# A nanobody against a bacterial CMP/dCMP-type deaminase domain-containing protein

The target is a bacterial CMP/dCMP-type deaminase domain-containing protein, or possibly one domain of it: MSLAEDERFMRRAIALSRQAGLIDCTGGPFGCVITRNGEIIAEGFNQVLTERDPTWHAEIAAIRQACQHLQTVDLSGCTLYTSAEPCPMCAAAVYWAKLERLVFATRCSDTAAYAEFDDSTIYAEIQKPARDRTIPHQELLRSEAQIVWQDYQQQRDRTPN

The starting binder is a nanobody, numbered sequentially along its chain: EVQVVESGGGLVQPGGSLRLSCAASGFTFPNGIAAIGWYRQAPGNQHERVAIINIRGNTKYPDSVKGRFTISRDNAKNTGYLQMNSLKSEDTAVYYCATFKFGASGGVREYWGQGTQVTVSS

Here is the predicted structure of the unmutated complex.
Amino acid sequence: MSLAEDERFMRRAIALSRQAGLIDCTGGPFGCVITRNGEIIAEGFNQVLTERDPTWHAEIAAIRQACQHLQTVDLSGCTLYTSAEPCPMCAAAVYWAKLERLVFATRCSDTAAYAEFDDSTIYAEIQKPARDRTIPHQELLRSEAQIVWQDYQQQRDRTPN
Amino acid sequence: EVQVVESGGGLVQPGGSLRLSCAASGFTFPNGIAAIGWYRQAPGNQHERVAIINIRGNTKYPDSVKGRFTISRDNAKNTGYLQMNSLKSEDTAVYYCATFKFGASGGVREYWGQGTQVTVSS
């Protein structure tokens, strides 16, 4: 992938961020494209307001669209271009989708300097042990939930008739 | 904390006009409201966004109200307005003003008013 091609795709992601945050007001100014073989196969932008979904980030929208387009959960061979360094949710989604490469423009420190509030501290929060996080965590019905996994394992190991 | 208060609702005949106001206050910093939206909810329905205006003055409307409703803002006063013309019985709803702040990692903080009733009937 040439630098000129990377820049072109990133300019599209940045244009989507402007459209979302400054023009259509679908959410914050975040945009994303996914490419395969030098072509855009999916585009996403922040839609948390219009979809009333706090997880509808640009990267999540683009990954969902790419997976639907390719009819797979595996985006091997695809590159993701996003206008801002991903939040922890989107960073994890990149790994679950097996994307080959992640390209971003603004750093978290840049967006924290310009945003109306700083929610980039979630990275530090999720790195803590569960007992030290600000959202209380509680274990409940562990043994009952384990039975579901035991049954799943038995079905997987069983030879069909 | 940020407070949002709507005013200007009431009873109006079909074809009439109303002007709603949305005043935001309680800021601890000099920045105004990033975006102001007007929403409505009739009984049994979900909230419908009927207008939004960003800090630069760009506006969007759904087809159901386009050409009849006009949103505007006065950034110096942190106030938004919704001019509603050619009102129809279908416009009867509780109207809510909302303002939004966007976070560095894609989050959002929403500030909603308690609503003002608009009734369009003969």

All structures and binding outcomes described here are computed, and none comes from an experiment.

The first design makes the changes S105A+R109M in the binder's CDR3. Their predicted effect on binding is negligible, so the starting nanobody remains the baseline, the best design so far. A105 keeps serine's packing against target C87 and D119 and its backbone hydrogen bond to D119, and also reaches target S120. M109 lies against target F117 as the arginine does. Neither the hydroxyl nor the positive charge seems essential here.

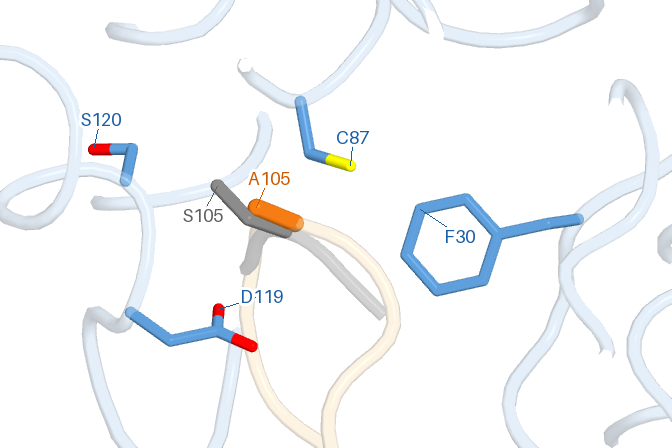
S105A with target F30, C87, D119 and S120; in close-ups the old side chain is gray, the new one orange and the target's residues blue. Here and below, any dashes link polar atoms that lie close in one sampled model; only those that persist from model to model count as bonds in the text.

N58S+F100W+A104G, spanning CDR2 and CDR3, leaves modelled binding about where it is, and the baseline stands. Serine gives up N58's faint contact with target L22, while tryptophan takes over phenylalanine's place against target L49. Without its methyl group, position 104 no longer packs against target T111 and A112, but its backbone still hydrogen-bonds to target T111, F117 and D119. Those bonds need no side chain, which may be why glycine is tolerated.

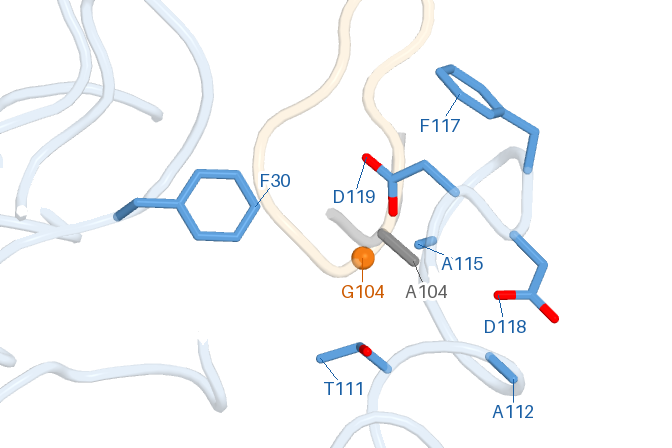
A104G among target residues including T111, A112, F117 and D119.

The CDR3 variant F102L+G106L+V108T behaves in the prediction as a far poorer binder and is discarded. In the baseline, F102 rests against target G27, G28 and L49, the backbone of G106 hydrogen-bonds to target N46, and V108 meets target V48 and L49. The variant cannot be placed reliably on the target. Losing a flat ring, adding bulk at a glycine and putting a hydroxyl into a hydrophobic contact could each contribute.

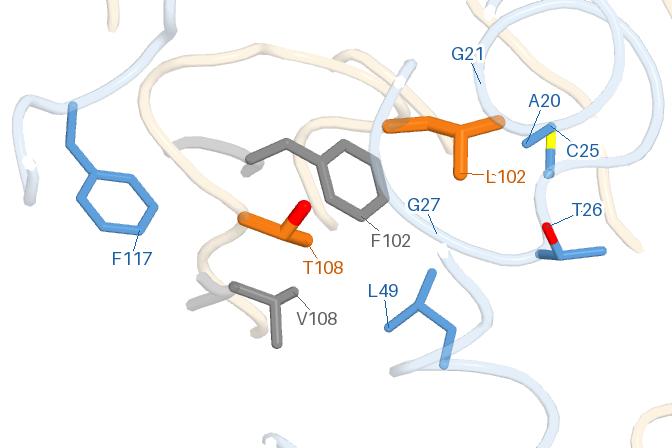
F102L and V108T, with the variant laid onto the baseline pose, near target residues including G21, G27 and L49.

With R109L alone in CDR3, predicted affinity holds, and the baseline is unchanged. Leucine packs against target F117, as arginine and methionine do. The aromatic ring probably needs only a stretch of hydrocarbon beside it, which all three side chains supply.

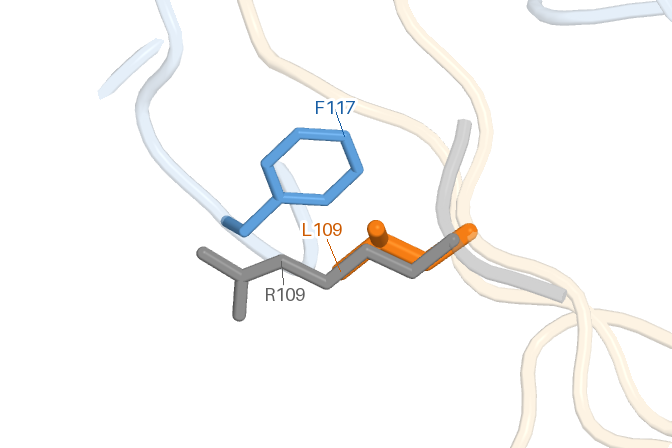
R109L beside target F117.

In computed binding, the CDR3 variant A104G+G106H is severely impaired, and it is set aside. No dependable pose emerges, so the fate of the backbone hydrogen bonds at both positions is unknown. Because A104G is tolerated in the second design, suspicion falls on G106H. Glycine fits tight spaces and adopts backbone angles that other residues disfavor, and either property could matter next to target N46.

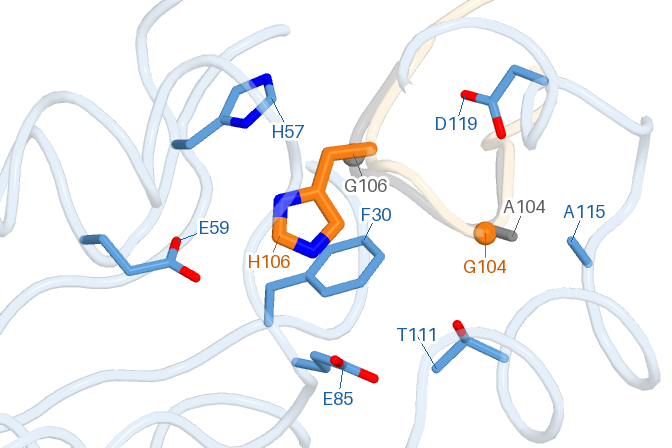
G106H and A104G with target residues including F30, H57, E59, T111 and D119.

A34S, in CDR1, appears to have little effect on predicted binding and is not kept. Alanine only grazes target E116, whereas serine forms a hydrogen bond with it. Both partners must trade bonds with water to make such a bond, which may leave little net gain.

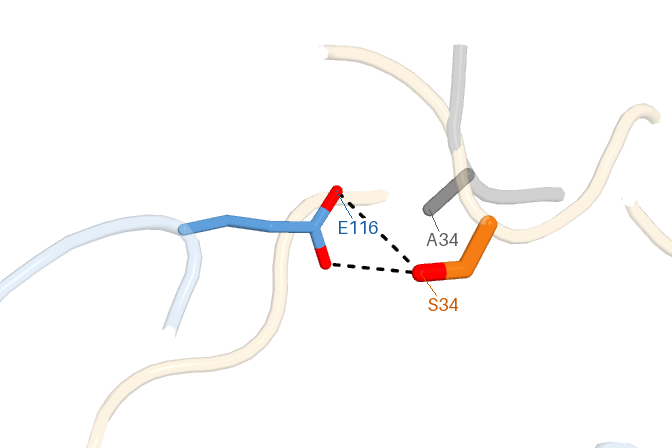
A34S beside target E116.

For R56L+G107S, in CDR2 and CDR3, the predicted effect on binding is favorable, and this design becomes the baseline. R56 has no lasting contact with the target, while L56 brushes target L22. S107 retains glycine's backbone hydrogen bond to target D119, adds one from its side chain, and packs against target F117 and D119. Nearby, binder S105 exchanges packing against that aspartate for a further hydrogen bond, and binder G106 loses its bond to target N46. Hydroxyls suit a carboxylate well, although the gain cannot be assigned to either change alone.

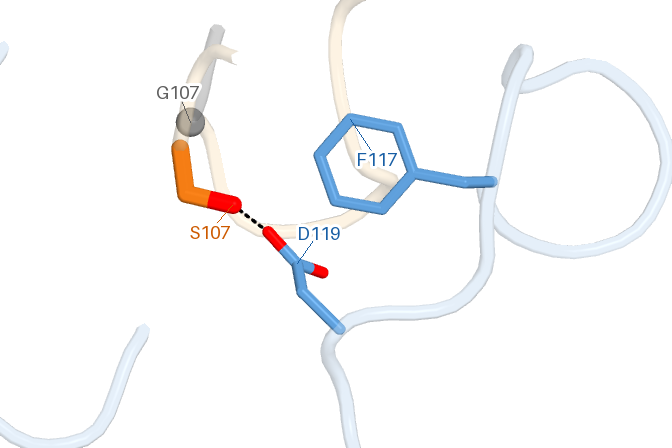
G107S with target F117 and D119.

N54S+F100Y+A104G, again in CDR2 and CDR3, strengthens modelled binding, and all three changes carry forward. S54 preserves asparagine's hydrogen bond to the backbone of target L22, with its packing shifted from target C25 to L22. Y100 keeps an aromatic ring against target L49. G104 gives up packing against target T111 and A112 but adds a backbone hydrogen bond to T111. Elsewhere, binder N58 meets target I23, F102 reaches target P29, and G106 regains its bond to target N46, while binder R49 loses its bond to target C25 and S105 leaves target C87. The benefit may lie in this broader resettling, and no single change is isolated.

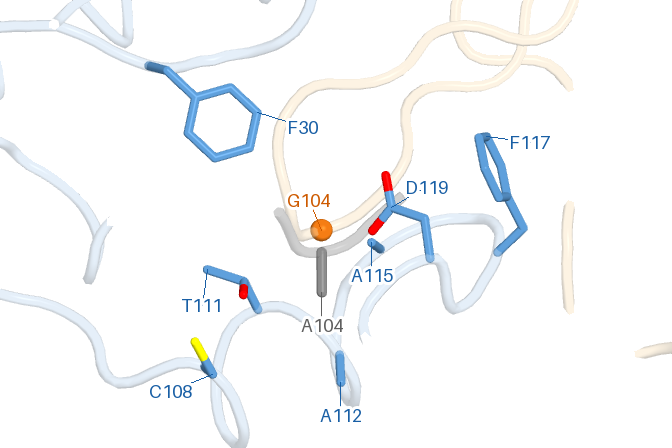
A104G with surrounding target residues, including F30, T111, A112 and D119.

Variant K60I+G104A, which alters CDR2 and restores the CDR3 alanine, is predicted to be an improved binder and becomes the baseline. Isoleucine gives up lysine's salt bridge with target D24 but still packs against that residue, so the charge pair seems dispensable. A104 recovers the contact with target T111 and A112 while keeping its backbone bonds. The methyl group may help, but improved designs occur with either glycine or alanine here, and its share cannot be separated from that of K60I.

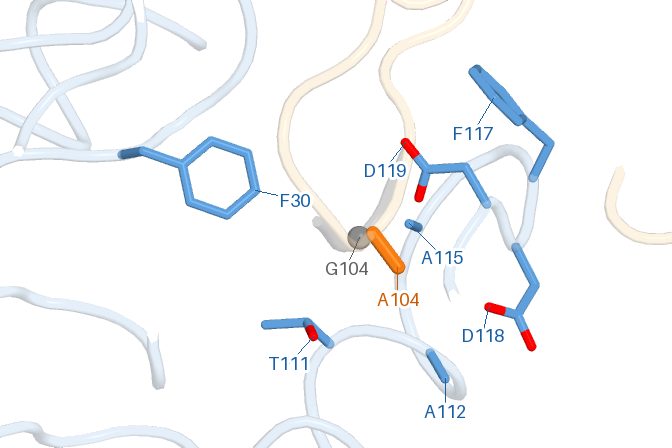
G104A with target residues including T111, A112, F117 and D119.

As a result of L56Y+R109K+E110F, in CDR2 and CDR3, predicted affinity falls sharply, and the baseline stays. Before the changes, L56 packs against target L22, R109 lies against target F117, and E110 forms a salt bridge with target R52. Afterward there is no trustworthy pose. Since position 109 accepts methionine and leucine, the likelier causes are the loss of the carboxylate at 110 or the larger ring at 56.

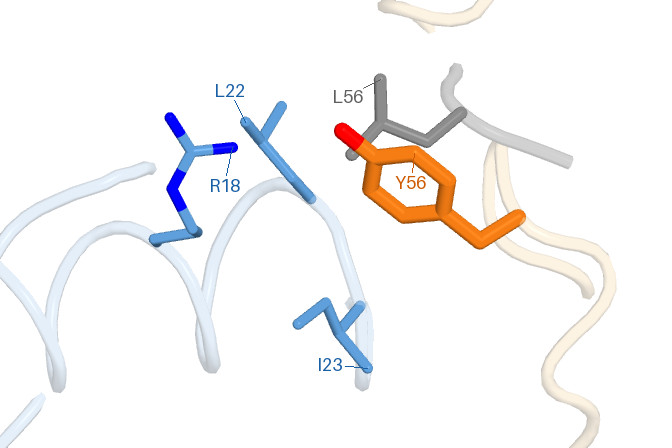
L56Y near target R18, L22 and I23.

In modelled binding, the N58V+G103L+A104N variant, involving the same two loops, is greatly impaired and is dropped. It too has no reliable placement. Valine cannot reproduce the side-chain hydrogen bond from N58 to the backbone of target I23. In the baseline, G103 lightly touches target F30, A115, F117 and D119, and A104 fits against target T111 and A112. Larger residues could crowd this stretch and disturb its backbone bonds, though the three effects are not separable.

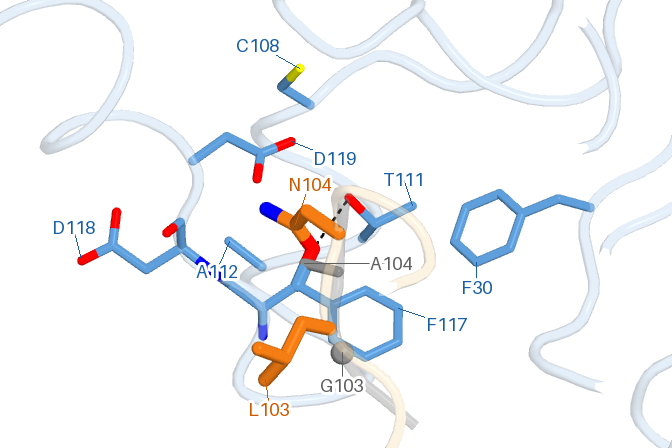
A104N and G103L with target residues including F30, T111, A112, F117 and D119.

I52P+S54G, in CDR2, appears to weaken predicted binding a great deal and is not retained. Proline loses isoleucine's packing against target C25. Glycine loses serine's hydrogen bond to the backbone of target L22 and its packing against target I23, merely skimming C25. Neighboring contacts shift, with binder I60 leaving target D24 and binder F102 moving from target G21 and P29 to L49. Proline lacks a backbone amide hydrogen and may distort the strand, while glycine may loosen it.

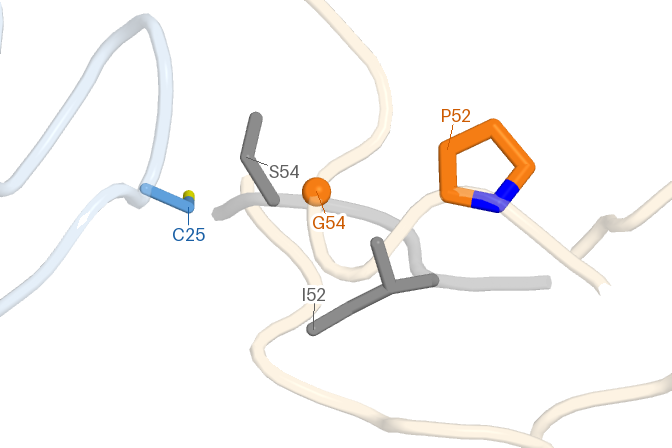
S54G and I52P near target C25, with the old binder laid onto the new pose.

For F29S, in CDR1, the computed effect on binding is favorable, and the design becomes the baseline. Neither phenylalanine nor serine makes a persistent contact with the target, and elsewhere binder F102 loses a hydrogen bond to target E116 while keeping their backbone pairing. The contacts do not explain the gain. An indirect effect on loop shape is possible.

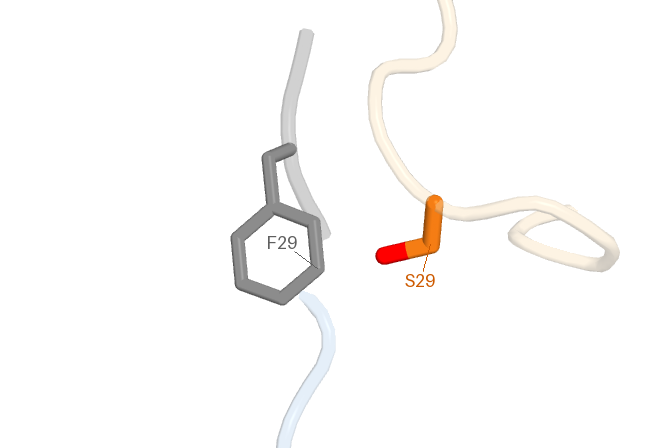
F29S, with the old binder laid onto the new pose and no target residue close enough to draw.

G106D+R109L, in CDR3, greatly weakens predicted binding, and the baseline stands. L109 again packs against target F117, and its earlier neutrality points to G106D as the cause. Aspartate keeps the backbone bond to target N46, adds a side-chain bond to it, and packs against target F30 and H57. However, it also brings a negative charge close to target E59, and backbone bonds from binder A104 to target T111 and from binder S107 to target D119 disappear. Repulsion and crowding plausibly outweigh the added contacts.

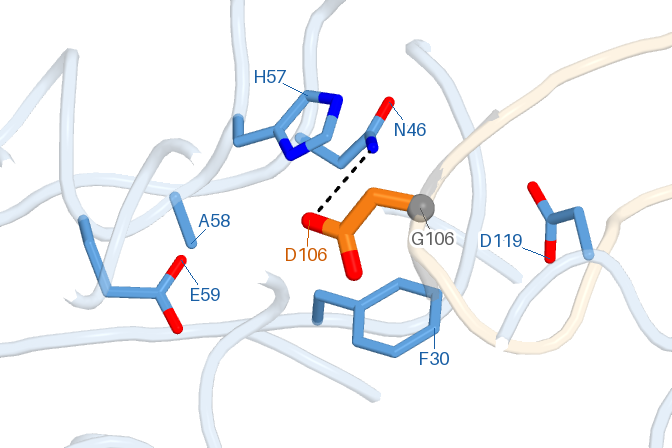
G106D with target residues including F30, N46, H57 and E59.

Variant A34V+G106R, in CDR1 and CDR3, behaves computationally as a badly compromised binder and is discarded. In the baseline, A34 has no stable target contact and G106 bonds to target N46; the variant yields no credible pose. Valine's role is untested alone, but designs with leucine, histidine, aspartate or arginine at 106 all fare far worse. A limit on space or backbone shape fits that pattern better than charge alone.

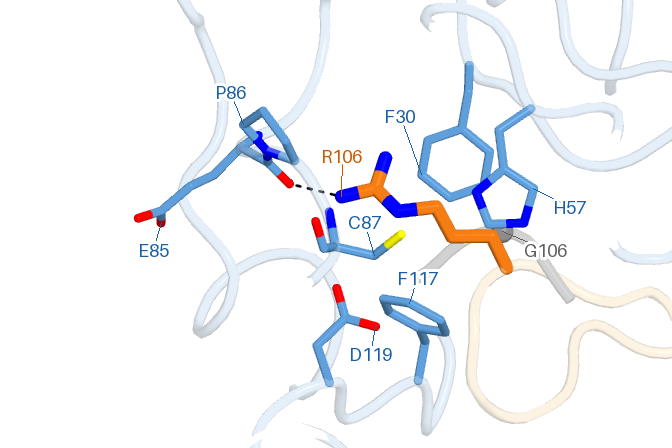
G106R with target residues including F30, H57, E85, C87 and D119.

The best design overall carries F29S+N54S+R56L+K60I+F100Y+G107S, has a confidently modelled interface, and is predicted to bind far better than the starting nanobody: EVQVVESGGGLVQPGGSLRLSCAASGFTSPNGIAAIGWYRQAPGNQHERVAIISILGNTIYPDSVKGRFTISRDNAKNTGYLQMNSLKSEDTAVYYCATYKFGASGSVREYWGQGTQVTVSS

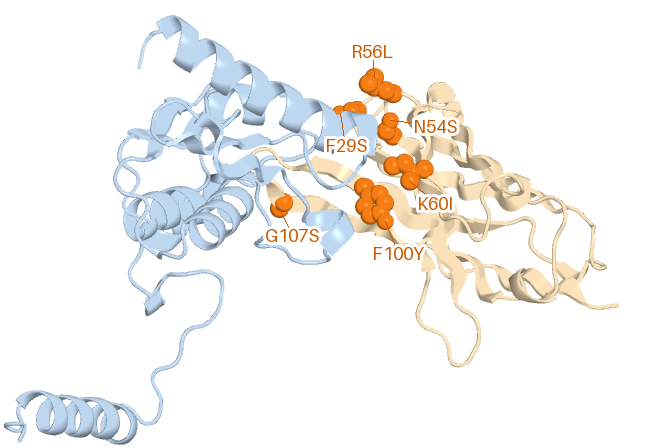
The whole final complex, with the target pale blue, the binder pale orange and side chains that differ from the start as orange spheres.

The predictions favor a binder whose CDR3 lies close enough to hydrogen-bond through its backbone to target N46, T111, E116, F117 and D119. That suits small residues: glycine at binder positions 103 and 106, alanine or glycine at 104, serine or alanine at 105, and serine at 107, whose hydroxyl meets target D119. Around them, the favored design places aromatic rings at 100, against target L49, and at 102, against target G21 and G27 to P29. It also has valine at 108 against target V48, side chains with hydrocarbon length at 101 and 109 against target F117, and a carboxylate at 110 facing target R52.

In CDR2, the predictions favor aliphatic side chains at 52, 56 and 60 along target L22 to C25, with small polar residues at 54 and 58 bonding to the target's backbone. Away from the interface, serine is preferred to phenylalanine at binder position 29. The clearest thing to avoid is a bulky or charged residue at 106. Less certainly, because the changes occur only in combinations, the predictions also disfavor enlarging 103 and 104, removing the ring at 102 or the charge at 110, and introducing proline at 52 with glycine at 54.